The target is a ketosteroid isomerase-related protein from Phaeobacter piscinae. Its site comprises the N-terminal strand, the helix that follows, a second strand and nearby loops.

Target sequence: MQITTHMPAAHTALIGDLYAAVDALNAQAVAGFLTDDVTFRLGNFDAITGRKAVEDANASFFTTIRAMGHTITGIWTSGDAIFCEGEVHYTRKDQSEHKVPFATRLGLRDDKIATYNVYADISGL

The starting design is a 93-residue minibinder: SKEEKKKELEKDLKELAKEKIKEVKEEGKKLGLNDLKVIEIYLEQGPNGELRLALIFWFKDNGKNVGLILTKKDKKIKKFLKEKEEIIKKVLQ

A model of the two together, with the target as the first chain:
């Protein structure tokens, strides 16, 4: 089994911390990753601009589920862009499960997320 | 030297990853993942000095890779970051 180290890494560890905050359903922690003027988009919903607006929207969404977990199938970085893909597993309030593939494209500015695009169809949630 | 400290840190990071293999394999089994192939370790420092450490355990599953990620929420990773903070900052500066 091969073990490889990347130090310094080019923003890959930031993804781990971001998903730890998301999977904890902690909208305030997620907001800490964002620029003041962040743009956020989830699937076909309208884009949201501004850290506080994104925090509030995430907090509202998190109240509708019991749990969430991400598994990753790939992470790619190029300059200030991070692309991640995988599957998100939701637990509904009634404890039923729902899982969908996702992709997330992040655009960084000064080590904060300025563009946060999530490509996932959560209409079946 | 910086190079000597980097080699020591790399060795310590690999030992940390090895300590987590059994637990991560057990978690993988719960998800139907049985074939751990690669561990990648990502260590970085943000502009405000915060340290980020991610261990990604890559399983092979039906022809594709699936990664399970451990971060500072893991008690051993959190402890490692605290204990090694000074050497990490020197290596990454």
């Amino acid at each position: 089994m091969q073990i490889t180290t990347h130090m310094p890494a080019a923003h890959t560890a930031l993804i781990g911390d971001l998903y730890a905050a998301v999977d904890a359903l902690n909208a305030q922690a997620v907001a800490g990753f964002l620029t003041d003027d962040v743009t956020f988009r989830l699937g076909n919903f309208d884009a949201i601009t501004g850290r506080k607006a994104v925090e509030d929207a995430n907090a509202s969404f998190f109240t509708t589920i019991r749990a969430m977990g991400h598994t990753i199938t790939g992470i790619w970085t190029s300059g200030d862009a991070i692309f991640c893909e995988g599957e998100v597993h939701y637990t509904r309030k009634d404890q039923s499960e729902h899982k969908v593939p996702f992709a997330t494209r992040l655009g960084l500015r000064d080590d904060k997320i300025a563009t946060y695009n999530v490509y996932a169809d959560i209409s079946g949630l | 030297s910086k190079e000597e400290k980097k080699k020591e840190l790399e060795k310590d990071l690999k030992e940390l990853a090895k300590e987590k293999i059994k637990e991560v394999k057990e978690e993988g089994k719960k998800l139907g993942l049985n074939d751990l192939k690669v561990i990648e370790i990502y260590l970085e420092q943000g502009p405000n000095g915060e340290l980020r450490l991610a261990l990604i355990f890559w399983f092979k599953d039906n022809g594709k890779n699936v990664g399970l990620i451990l971060t500072k929420k893991d008690k051993k990773i959190k402890k490692f970051l605290k204990e090694k903070e000074e050497i990490i900052k020197k290596v990454l500066q």

All structures and outcomes here are computed predictions, and no binding was measured.

The binder's first strand pairs with the target's N-terminal segment through backbone hydrogen bonds from binder I39, I41 and L43, while its first helix covers target M1, I3 and M7. Binder G67, in the third strand, pairs with target I72. Every replacement is in the binder, and each variant is compared with its parent, the best design so far.

## Variant 1

What does E44Q+R52E+I56L+V91A do to the starting design?

Predicted affinity falls sharply, and no reliable complex emerges. In the parent, first-strand E44 hydrogen-bonds to the backbone of target H11 through L14, capping the start of a helix, while second-strand R52 forms a salt bridge with target D111. Neutralizing the cap and reversing the bridge's charge may both hurt. Binder I56 and V91 only graze the target.

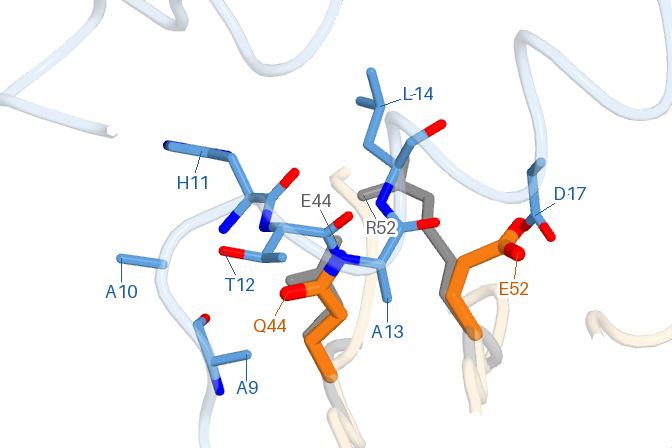
E44Q+R52E laid onto the parent's pose near target A9 to L14, with old side chains gray, new ones orange and target residues blue. Here and below, any dashes link polar atoms that lie close in one sampled model; the text counts only contacts that most of the models share.

## Variant 2

How does E44R+V66L compare?

It scores far below the parent, with no dependable placement. Exposed backbone NH groups at the start of the target helix suit a negative charge, so arginine is probably a poor match. Binder V66, in the third strand, has little contact to lose.

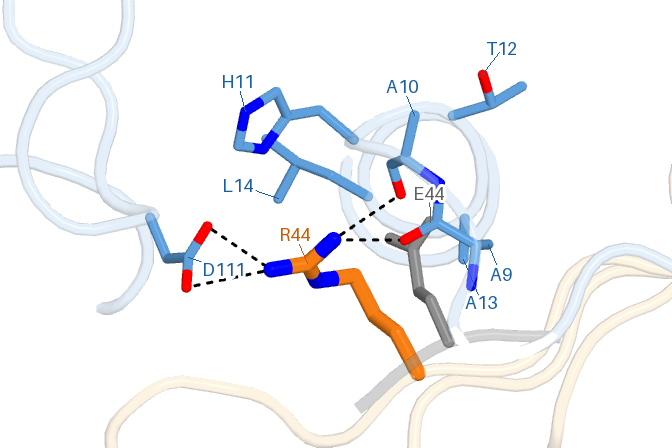
E44R beside target A9 to L14 and D111.

## Variant 3

What follows from L36R+L43M+R52Y+L68Y?

The set is predicted to be severely damaging and leaves the binding mode uncertain. Binder L36, in a loop, and L43 originally rest against target M1 and M7, respectively, while L68 brushes target T71. Disturbed hydrophobic contacts could contribute, as could tyrosine's inability to form R52's salt bridge.

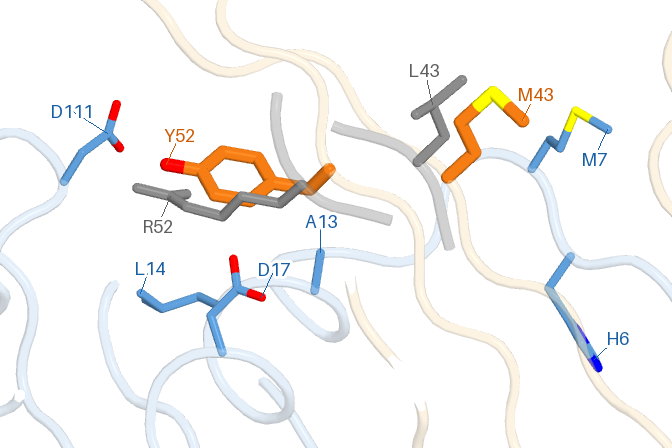
L43M+R52Y with target H6, M7, A13, L14 and D111.

## Variant 4

How does E44D+R52T fare?

This variant is expected to be a much weaker binder and cannot be placed reliably. Aspartate keeps the charge but has less reach toward the target helix, and threonine cannot form a salt bridge with target D111. Either could be responsible.

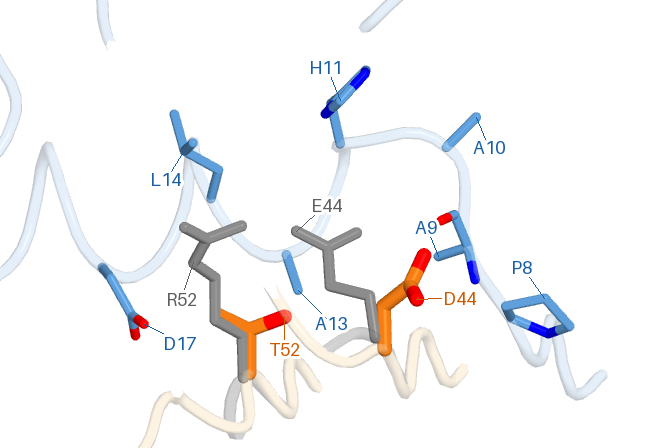
E44D+R52T laid onto the parent's pose near target H11, A13 and L14.

## Variant 5

What is the effect of K6E+K72Y?

It scores below the parent. Binder Y72, in a loop, sits more closely against target D17 than lysine did. In the binder's first helix, however, E6 retains little of lysine's contact with target M7, and L13 loses its own. Looser packing around that methionine may outweigh the gain.

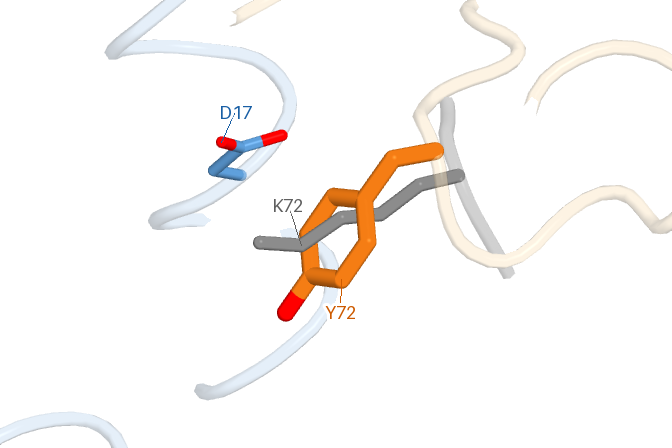
K72Y beside target D17.

## Variant 6

Where does L9Y+K72E stand against the parent?

It is computed to be strongly unfavorable, with no convincing complex. Binder L9, in the first helix, lies against target M7, where tyrosine may be too bulky. Glutamate at binder position 72 could also repel target D17.

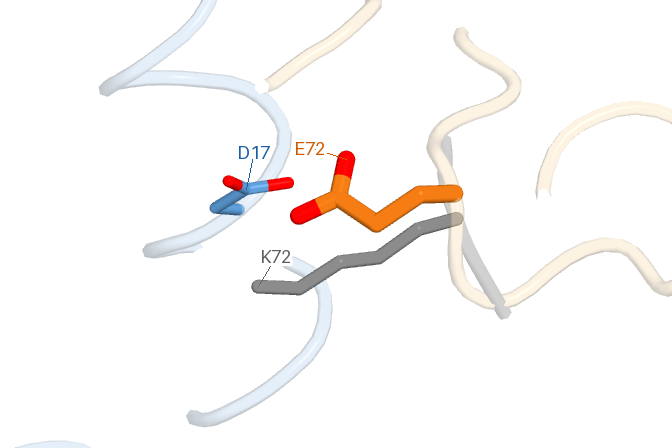
K72E laid onto the parent's pose beside target D17.

## Variant 7

What happens with K18N+E40L+E44K+I69V?

Predicted affinity falls steeply, and the binder's position becomes uncertain. In the first strand, leucine cannot reproduce E40's hydrogen bond to target H6, and lysine reverses the helix cap's charge. Both are plausible causes, although shortening binder K18 and I69 might also loosen contacts with target I3 and I72.

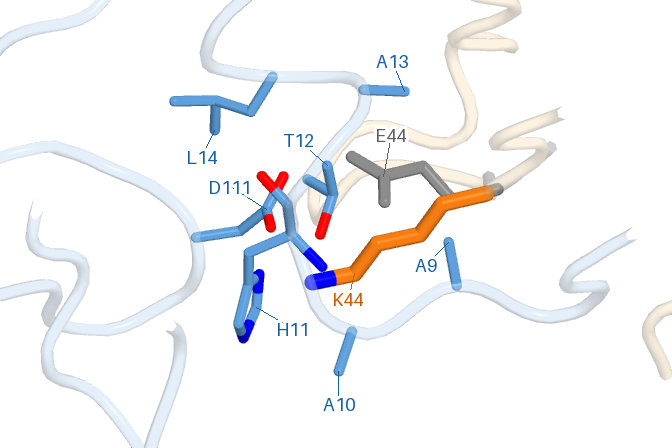
E44K laid onto the parent's pose near target A9 to L14.

## Variant 8

How does I21Y+K37V+L43Y+L92M perform?

It scores far below the parent and yields no trustworthy arrangement. Originally, binder I21 meets target M1, binder L43 and L92 flank target M7, and binder K37 is peripheral. The rigid tyrosine rings may crowd the space around these methionines.

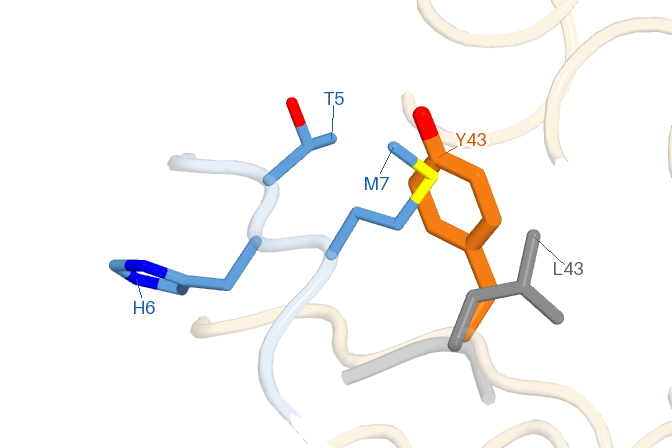
L43Y with target T5, H6 and M7.

## Variant 9

What does E40L+K72G change?

The pair is predicted to be highly damaging, leaving no well-defined complex. Leucine again lacks a polar group for target H6. Glycine also removes a positive charge near target D17 and may loosen the binder loop, so E40L cannot take the blame alone.

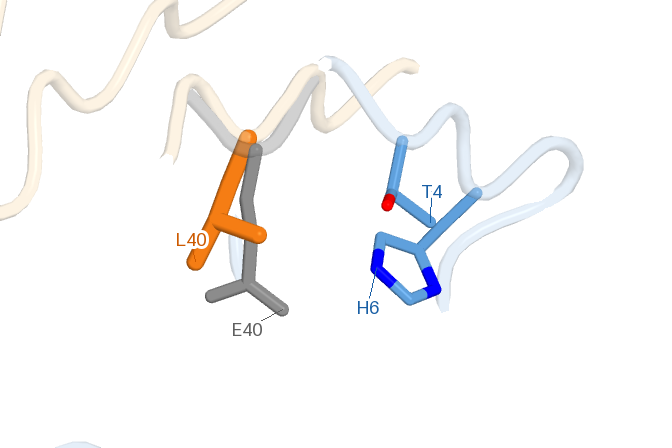
E40L laid onto the parent's pose near target T4 and H6.

## Variant 10

What comes of E40M+A54L+L68A+K73A?

A much weaker binder is expected, with no reliable placement. Binder A54, in the second strand, fits against target A13, where leucine may lack room. Methionine is a poor hydrogen-bond partner for target H6, and the new alanines trim side chains facing target T71 and A20.

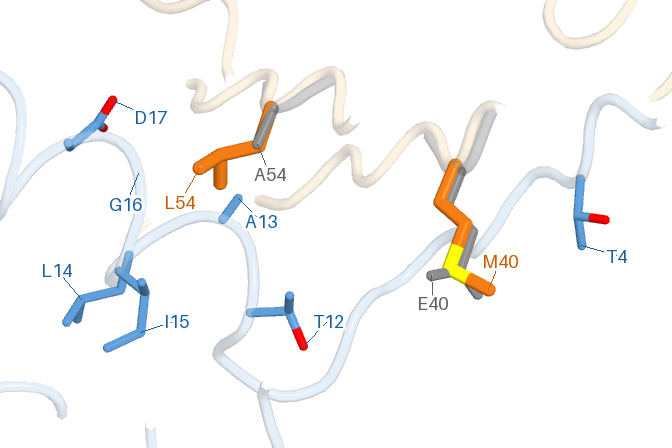
E40M+A54L laid onto the parent's pose near target T4 and T12 to D17.

## Variant 11

How does K18R+G46A+P47S+K79E compare?

Predicted affinity rises, and this variant becomes the parent. Binder P47, in a loop, simply leans on target D111. Serine keeps that contact and hydrogen-bonds to the backbone of target D110, while its own backbone bonds to target D111. Unlike proline, serine has a hydroxyl and a backbone NH, which plausibly explains the gain, though it is not tested alone.

Binder R18 still meets target I3, binder A46 remains marginal, and binder E79 has no lasting contact. Binder I69 also gains contact with target G16.

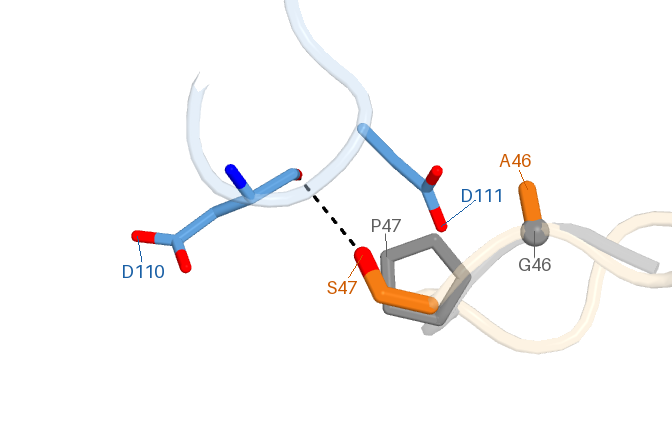
P47S+G46A beside target D110 and D111.

## Variant 12

What does L9R+R52S do to this parent?

It is computed to be very unfavorable, and the complex is no longer well defined. Arginine brings charge into the hydrophobic patch around target M7, while serine is probably too short to cover target A13 and L14 as binder R52 does.

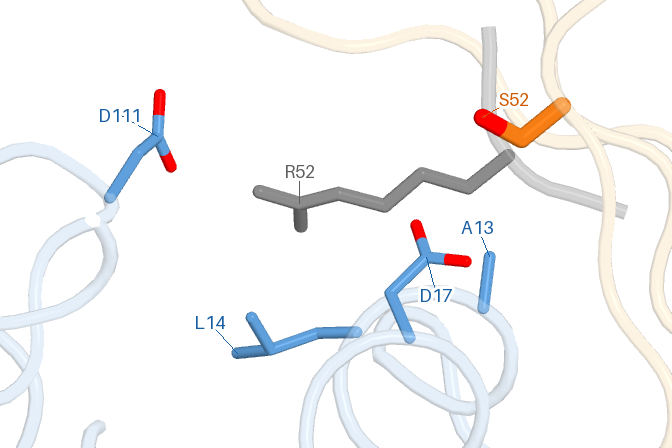
R52S with target A13, L14, D17 and D111.

## Variant 13

What is the effect of V38S+T71S?

The pair is predicted to be advantageous and is carried forward. Binder S71, in a loop, stays against target G16 and adds a hydrogen bond to its backbone. Losing threonine's methyl may let the hydroxyl approach the helix better. Binder S38 only skims target M1 and Q2, but its share cannot be separated.

Elsewhere, binder A17 and K72 gain contact with target I3 and D17, respectively. Binder I69 leaves target G16, and binder E50 sits near the like-charged target D17.

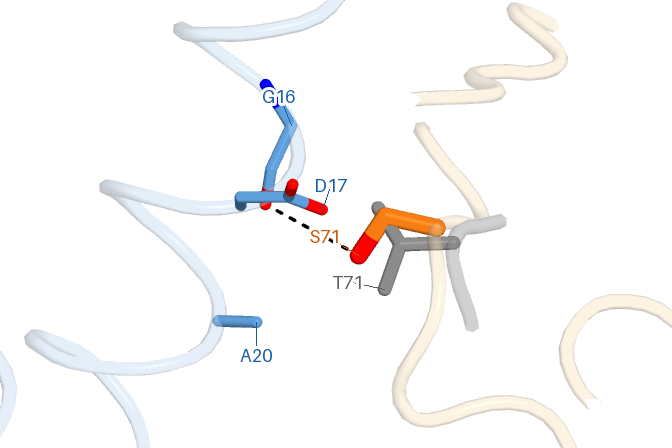
T71S with target G16, D17 and A20.

## Variant 14

How does L31M+L53M+L68A+I69V fare?

It scores far below the parent. In the binder's third strand, L68 had settled against target T71, and alanine loses that contact. Binder V69 still reaches target I72, and both methionines stay peripheral. These modest contact changes do not fully explain so large a drop.

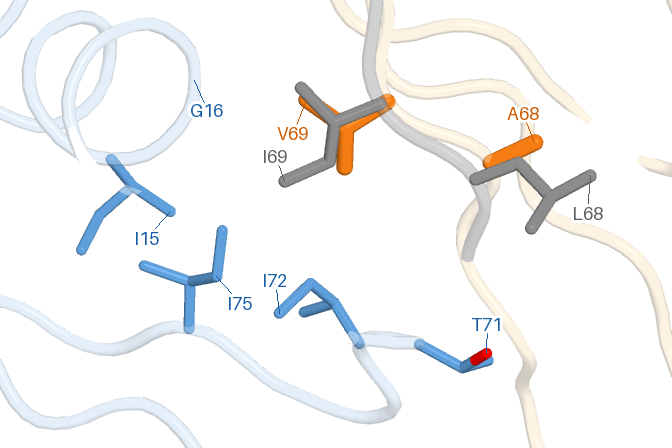
L68A+I69V with target I15, G16, T71, I72 and I75.

## Variant 15

What follows from E44R+R52Y?

Predicted affinity falls a long way, with no credible binding mode. The pair puts a positive charge at the start of the target helix and removes the salt-bridge partner of target D111, probably spoiling the charge match in both places.

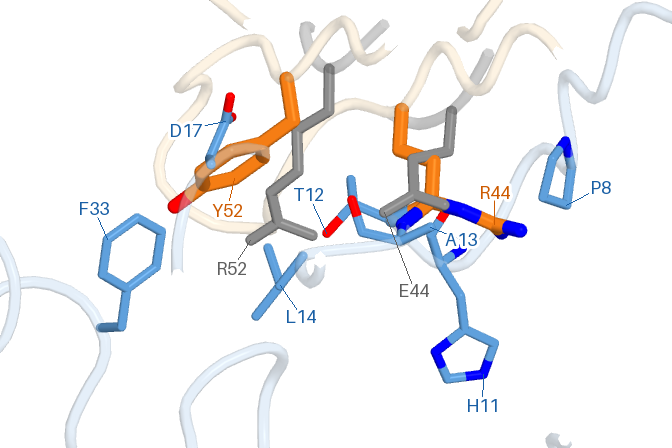
E44R+R52Y with target P8, H11 to L14 and D17.

## Variant 16

What happens with L9V+K14Q+E44G+A54S?

The set is predicted to be tolerated, scoring about level with the parent, which is retained. Binder V9 still meets target M7, and binder Q14 keeps the hydrogen bond to the backbone of target I3. Glycine gives up the helix cap, while binder E10 loses its hydrogen bond to target T5 and binder L13 leaves target M7.

New hydrogen bonds may compensate: binder S54 reaches the backbone of target A13 and G16, binder R52 that of target A10, and binder S47 the side chain of target D111. Binder E50 also no longer lies close to target D17. The cap thus appears dispensable in this combination.

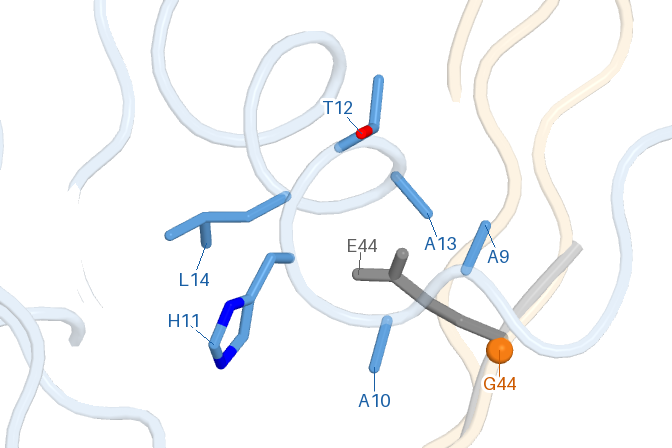
E44G beside target A9 to L14.

## What the target wants

The best design is variant 13, which carries K18R+V38S+G46A+P47S+T71S+K79E and scores above the start: SKEEKKKELEKDLKELAREKIKEVKEEGKKLGLNDLKSIEIYLEQASNGELRLALIFWFKDNGKNVGLILSKKDKKIKEFLKEKEEIIKKVLQ

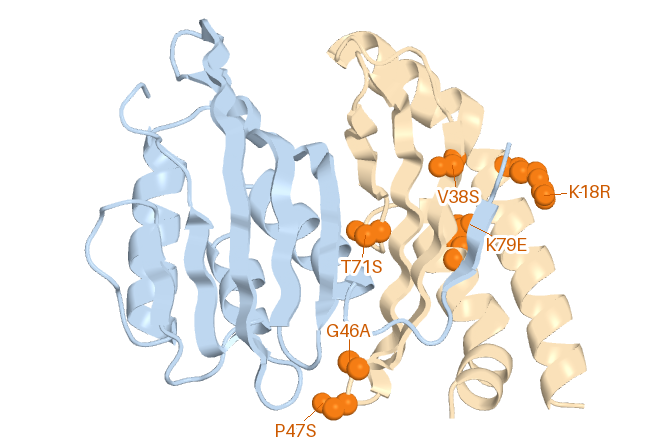
The final complex, with the target pale blue, the binder pale orange and side chains that differ from the start as orange spheres.

The predictions favor a binder that pairs with the target's strands through positions 39, 41, 43 and 67 and surrounds target M1, I3 and M7 with aliphatic groups. Leucine or valine suits binder position 9, and the best design keeps I21, L43, L68 and I69. Variants with tyrosine at 9, 21 or 43, arginine at 9, or shorter side chains at 68 or 69 are computed to be strongly unfavorable.

Among polar binder residues, the predictions favor E40 for target H6, R52 for target D111 and K72 near target D17. Glutamate suits position 44, where glycine is tolerated in a set that includes S54, but positive charge is best avoided. Position 54 appears to need a small side chain, and serines at 47 and 71, both bonding to target backbone, accompany the predicted gains. Because every variant combines replacements, each of these preferences remains an inference.